Nanobody edits against a dienelactone hydrolase family protein

Target, a dienelactone hydrolase family protein: MADLVTSSGCAAAAIDGPFHGERVASPLTPTEYQGRMAAEGLGQVLDRMADDWVATCDALAGAGIADRTRQAYFGLSMGTRFGLAAARALGPELKCAVFGKFGTQSIINPGLHAPDRVLNDASAITAPVLFHLQWDDEVFPRSGQLRLFDAFASPDKELHGFAGGHRRTPEHAPAIWYTFINRHIV

Starting nanobody (the binder), numbered sequentially along its chain: QVQLQESGGGLVQAGSSLRLACAATGSGITFNIMGWYRQAPGKQRGMVAIILIDGIAFYADSVKGRFTISRDNAKNTVYLQMNSLKPEDTATYYCHAELILGRGGGALIDFYWGQGTQVTVSS

Folding the sequences together gives this model.
């Protein structure tokens, strides 16, 4: 999986990098964010993370490092959970986003379930969206993922459905994500 | 401001070689991905080659075996050695870089483009 994702370029770097990262901008790991959600409440954590993304992007733009008009988002599963709030907050300058493996219901982690917030954030996203759906996802049911996809306001949105469960990533899926992102960054 | 500056383009005959270079200035950061894209008249811009920070490279099928990408992380520079050039390689070649910011299980990807350098291969 990592080797196939690596062969696709930026999507591979996103999967490997954030969880091992000495990233300039990220003070918390995914596990730390989950712990904060248990302690603080989901809505507050989502709001704080969105604020942190915007503040980080603004700081990097001020330093001449990043350009808010030339960015794309990639995140599946919990990366979608946080990414909906982040993409909404980053606004219309975002070039595109890849989401997936997430929906309005969670069988395993009910405390991360906030269907109204999910749908409200999605409805505010107008950037092009690719959504990756595992048809037999045992963590986030298909009906909830399809509801999320429907909610995106984006006039340019794609749904790519594949057989298999939550952790399954088809060998060719990273190439699909890479092709979509490249189509929108050029 | 980060800027990507290409060099090494030109007009050559089929079968010739060229070496493109692209230096990133305006920051000392090391990019996660650097690479080259090209666009011929009437075509969409497409990937030619990309190279990861650890040196792993990927190529479009049309250039495999003829083109070699490399990078010098200390100089923030990416190179494209183009051998056995064909008229079909005629295009504007764009330097490309990506910086990846990870948080919360996701990543924000920042994209950088050069202004482009013309490569023309005459038959």

All structures and changes in binding here come from prediction, not measurement.

The first mutant changes F to N at position 58, in CDR2, where the ring only grazes target S7. After this edit, the binder is predicted to hold the target more tightly than the starting design does. N58 has no lasting contact with the target, so the interface does not explain the gain. This mutant becomes the reference, the design on which further edits build.

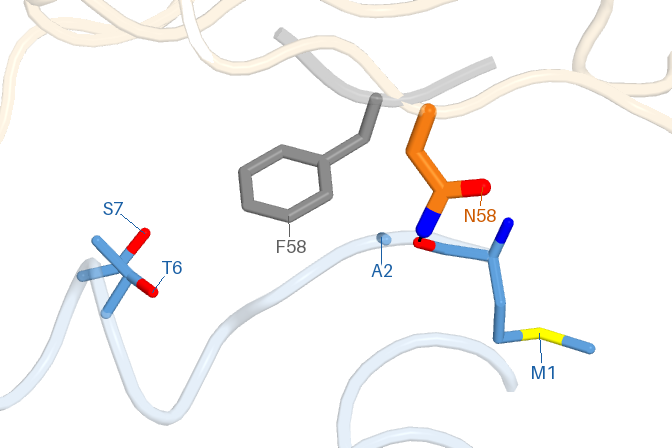
F to N at binder position 58 near target T6 and S7, with the old side chain gray, the new one orange and target residues blue. Dashes in these pictures mark polar contacts in a single prediction; a bond that most other predictions lack is treated as absent in the text.

The next edit is R to G at position 103, in CDR3. The arginine lies against M49, D52 and W53 of a target helix, forming a salt bridge with D52 and a hydrogen bond to T56. Placed in the reference, the edit shifts predicted binding unfavorably. G103 merely brushes target P27, L28 and W53, the binder moves, and its W113 loses a hydrogen bond to the backbone of target I185. Glycine probably costs binding because it has no side chain to cover the helix. R103 stays.

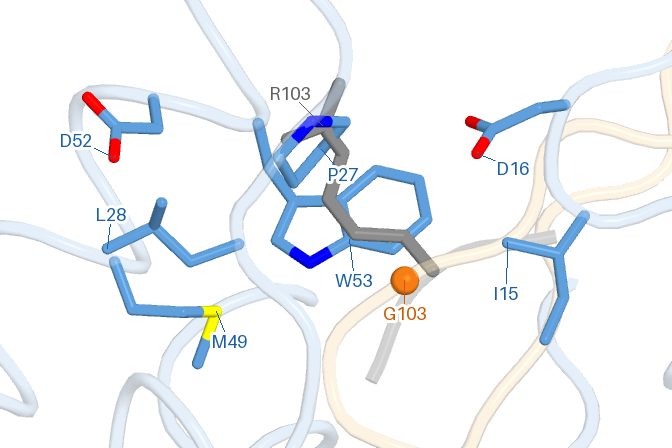
R to G at binder position 103, with target P27, L28, M49, D52 and W53.

Another CDR3 mutant changes L to F at position 108, where leucine sits among target W53, Q71, Y73 and L90. This is likely a large setback. The ring reaches target A86 and L94 but leaves Q71, and in the shifted pose binder R103 loses M49 and D52, salt bridge included. The pocket seems to take a rigid ring only by displacing the loop, and L108 is kept.

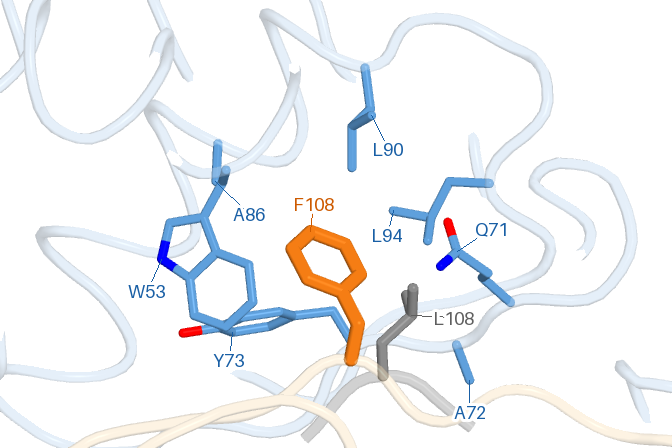
L to F at binder position 108, with target W53, Q71, Y73, A86, L90 and L94.

At position 101 in CDR3, the edit is L to P. The leucine rests on target W53 and L60. Versus the reference, this mutant is predicted to bind far worse. No reliable bound structure emerges, so its contacts are unknown. Proline may both remove hydrophobic cover and bend the loop out of shape. The reference keeps L101.

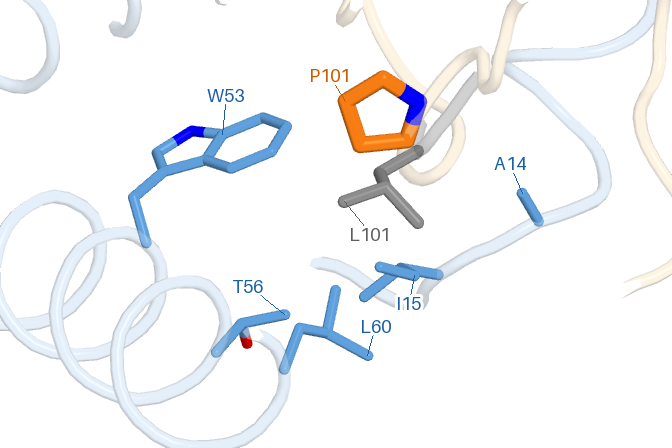
L to P at binder position 101, laid onto the reference pose, with target W53, T56 and L60.

The edit F to W at position 111 concerns a CDR3 residue whose backbone hydrogen-bonds to that of target R70 and which contacts Q71, A72, I181 and I185. Afterward, the modelled binder holds on more loosely than the reference does. W111 keeps the backbone bond and reaches target Y178, but leaves Q71 and A72. The binder shifts, gaining some contacts while its V2 loses a backbone bond with target G64 and its Y112 comes off I65. The larger ring probably fits poorly between the target's strand and helix, and the edit is dropped.

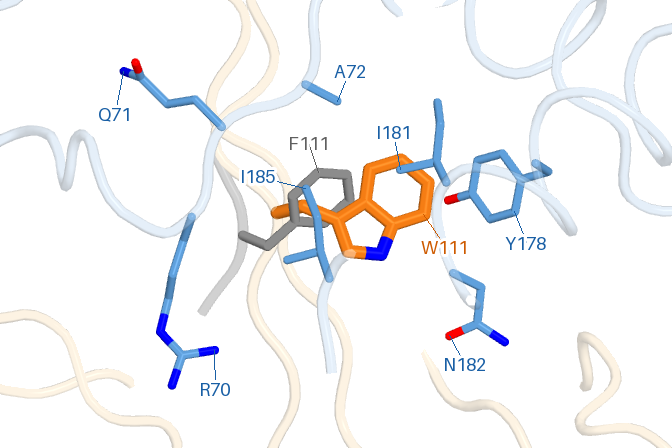
F to W at binder position 111, with target R70, Q71, A72, Y178, I181 and I185.

Next comes I to V at position 109, in CDR3, where the backbone pairs with target A72 on the strand. In the reference, this edit moves predicted binding sharply in the unfavorable direction. The backbone hydrogen bond survives, the pose shifts, and binder D110 gains target A66. These contacts do not account for so large a loss, though the exact shape of isoleucine may help seat the loop. I109 remains.

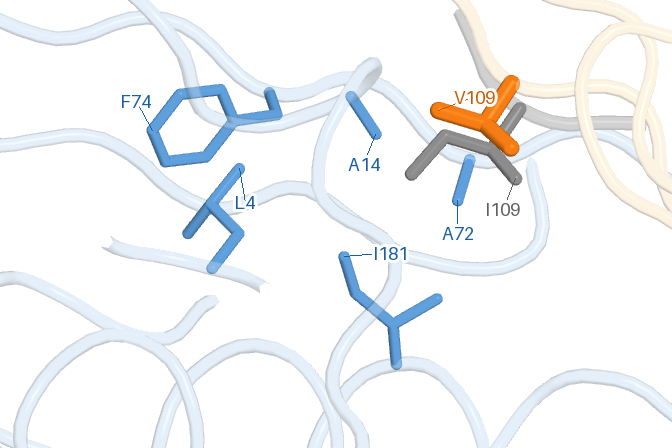
I to V at binder position 109, with target A72, F74 and I181.

Position 103 is edited again, from R to Y, replacing the arginine that covers target M49, D52 and W53 and bonds to D52 and T56. The edit is likely a wash. Although the pose changes, tyrosine covers the same residues and hydrogen-bonds to D52. This suggests that a long side chain with a polar tip matters more than positive charge. The reference is unchanged.

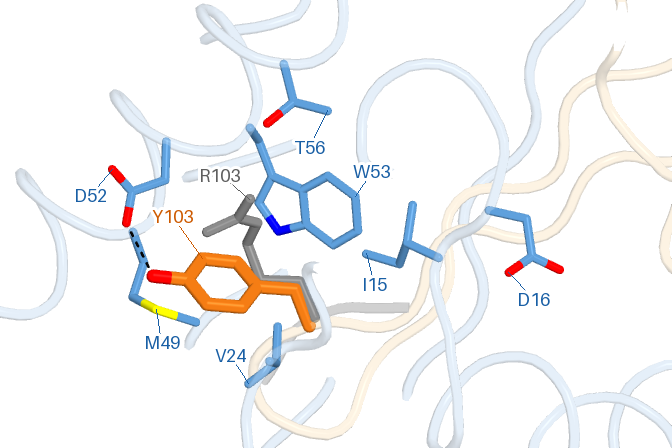
R to Y at binder position 103, with target M49, D52, W53 and T56.

In CDR2, a mutant changes L to N at position 52, a residue with no stable target contact. Versus the reference, it is computed to bind better. N52 only skims target S7, but the binder resettles: its framework Y37 gains target V186, while V2 leaves I65 and R103 loses the salt bridge to D52. Any benefit is probably indirect, since these exchanges offer no clear cause. This mutant becomes the reference.

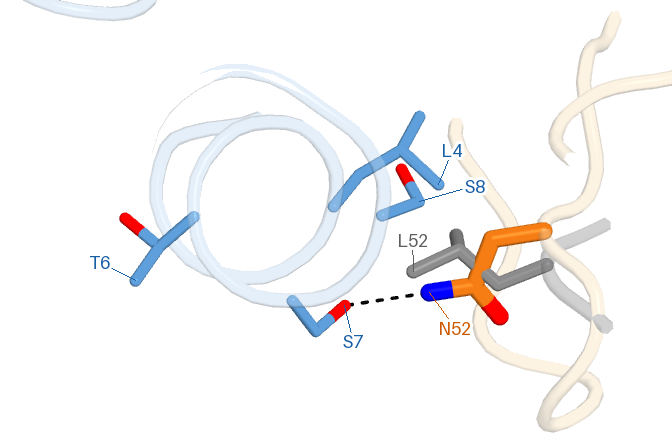
L to N at binder position 52, with target L4, T6, S7 and S8.

The following edit is F to Y at position 111. In this reference, the phenylalanine contacts target R70, Q71, A72 and I185 and has its backbone bond to R70. After the edit, the binder's predicted hold is far looser. Y111 keeps that bond but otherwise rests only on I181 and I185. As the pose shifts, binder Y37, L101 and L108 lose target V186, W53 and L90, respectively. Like tryptophan, tyrosine adds size and a polar group, which this largely hydrophobic site appears not to accommodate. F111 stays.

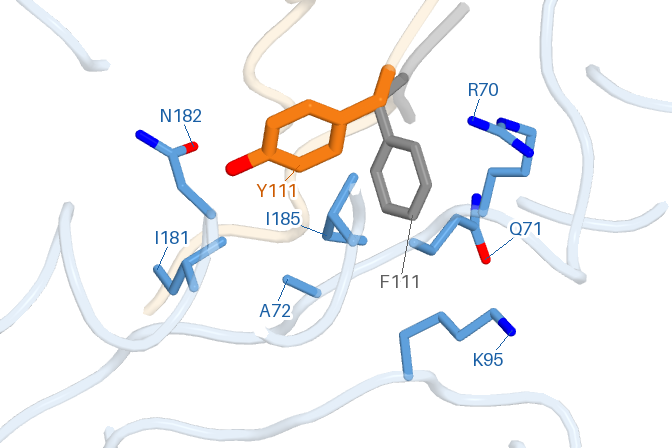
F to Y at binder position 111, with target R70, Q71, A72, I181 and I185.

At position 105 in CDR3, the edit is G to N. The glycine lies lightly against target G75, L76 and G79. Introduced into the reference, the edit has an unfavorable effect on modelled binding. N105 meets target P30 instead, and the binder moves, its R103 losing M49 and its Y37 losing V186. The loop may need glycine's small size or flexibility to turn here, and G105 is retained.

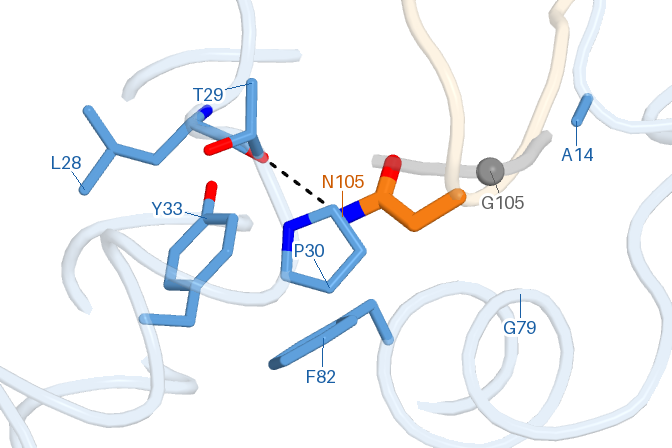
G to N at binder position 105, with target P30, Y33, G79 and F82.

The next mutant changes D to P at position 110, in CDR3, where aspartate touches and hydrogen-bonds to target Q71. This is likely an improvement. Proline gives up the hydrogen bond but sits against both A66 and Q71. In the adjusted pose, binder R103 regains its salt bridge and V2 returns to target I65, although L101 loses L60 and L108 loses Y73 and L90. Proline may stiffen the stretch between residues 109 and 111, whose backbones bond to the target, while removing a charge that is costly to bury. This mutant becomes the reference.

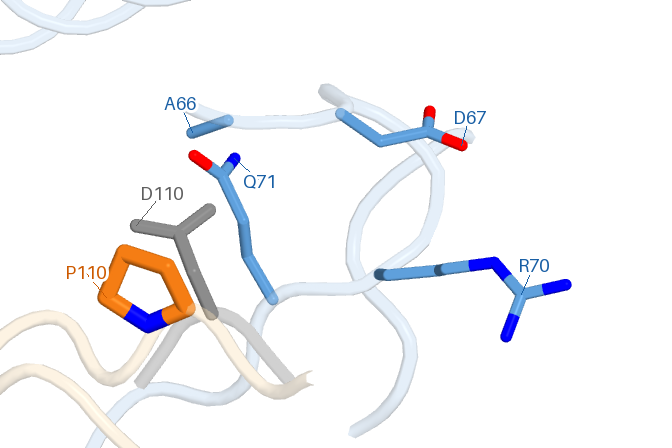
D to P at binder position 110, with target A66, D67, R70 and Q71.

A further edit is I to L at position 109. The isoleucine now contacts target F19 as well as A72, its backbone partner. Versus the reference, the mutant is expected to bind worse. L109 keeps the bond and the contact with A72 but loses F19. Taken with valine, this suggests that the site needs both the length and the branching of isoleucine, which is kept.

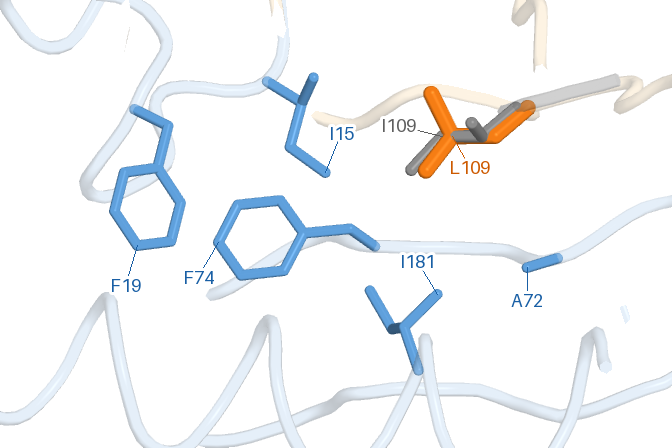
I to L at binder position 109, with target F19, A72, F74 and I181.

In CDR1, the edit is I to V at position 33, where isoleucine just reaches target F19. After it, the binder is predicted to hold on about as tightly as the reference does. V33 makes no persistent target contact, so the original touch probably contributes little. The edit is not carried forward.

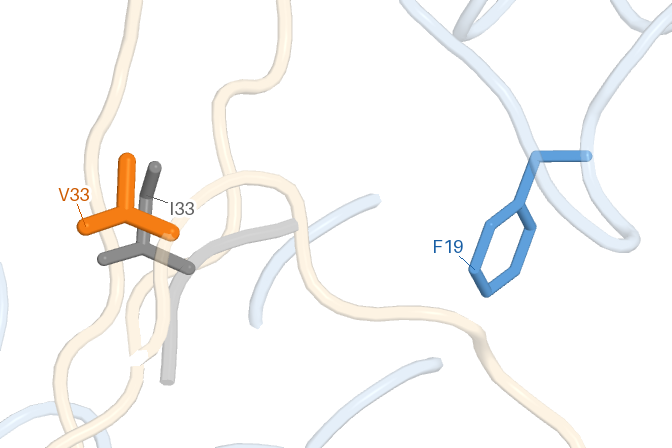
I to V at binder position 33, with target F19.

Another mutant changes G to L at position 106, in CDR3. The glycine makes light contact with target W53, Y73, F74, G75 and G79. Placed in the reference, the edit shifts computed binding very unfavorably. Leucine presses on target P30, W53 and G79, and the binder moves. Its L101 and L108 recover L60 and L90, but R103 slides toward T29 and loses M49 and D52, including the salt bridge. There seems to be too little room for a bulky side chain, and G106 stays.

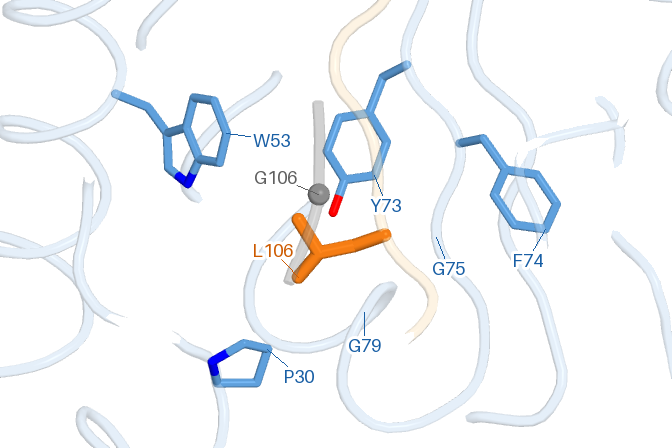
G to L at binder position 106, with target P30, W53, Y73, F74, G75 and G79.

At position 103, the edit R to S replaces an arginine that now contacts target P27, M49, D52 and W53, with its salt bridge to D52 and hydrogen bond to T56. This is likely a setback. In a shifted pose, serine touches W53 and hydrogen-bonds to the backbone of target L28, but misses M49 and D52. Like glycine, it appears too short to span the surface that arginine and tyrosine cover. R103 is kept.

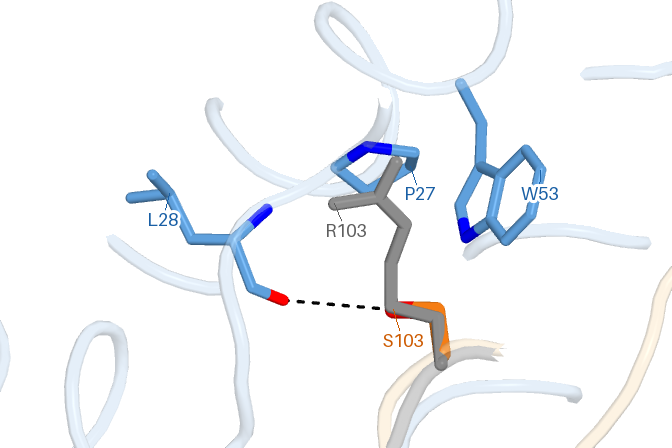
R to S at binder position 103, with the reference binder laid onto the new pose and target P27, L28 and W53.

The best design overall carries F to N at position 58, L to N at position 52 and D to P at position 110. It is predicted to bind far better than the starting nanobody, with a confidently modelled interface.

Final sequence: QVQLQESGGGLVQAGSSLRLACAATGSGITFNIMGWYRQAPGKQRGMVAIINIDGIANYADSVKGRFTISRDNAKNTVYLQMNSLKPEDTATYYCHAELILGRGGGALIPFYWGQGTQVTVSS

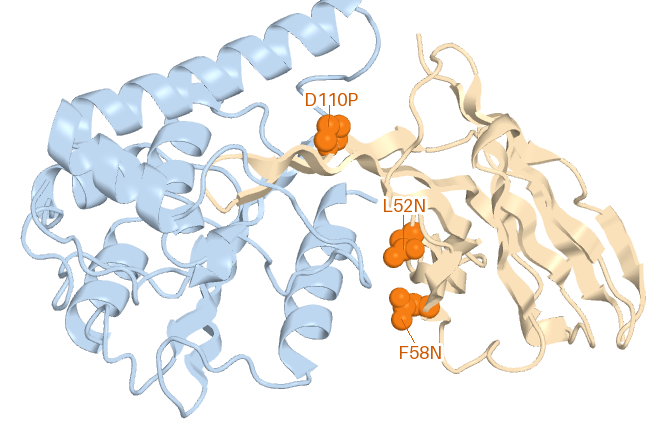
The final complex, with the target pale blue, the binder pale orange and the side chains that differ from the start as orange spheres.

For this target, the predictions favor a CDR3 that runs along the strand, with backbone hydrogen bonds from binder A107, I109 and F111 to target F74, A72 and R70. They favor closely fitted hydrophobic side chains there: leucine at 108 against target W53, isoleucine at 109 against F19 and A72, and phenylalanine at 111 against I185, with proline at 110 beside A66. Position 101 does better with leucine on target W53 than with proline. Position 103 suits a long, polar-tipped residue, arginine or tyrosine, that covers target M49 and W53 and bonds to D52. Binder Y37, Y112 and W113 add hydrogen bonds in the model, though none is tested by an edit.

The predictions also favor asparagine at binder positions 52 and 58, for reasons the contacts leave unclear. They argue against replacing the glycines at 105 and 106 with larger residues, shortening 103, enlarging 108 or 111, and making even conservative swaps at 109.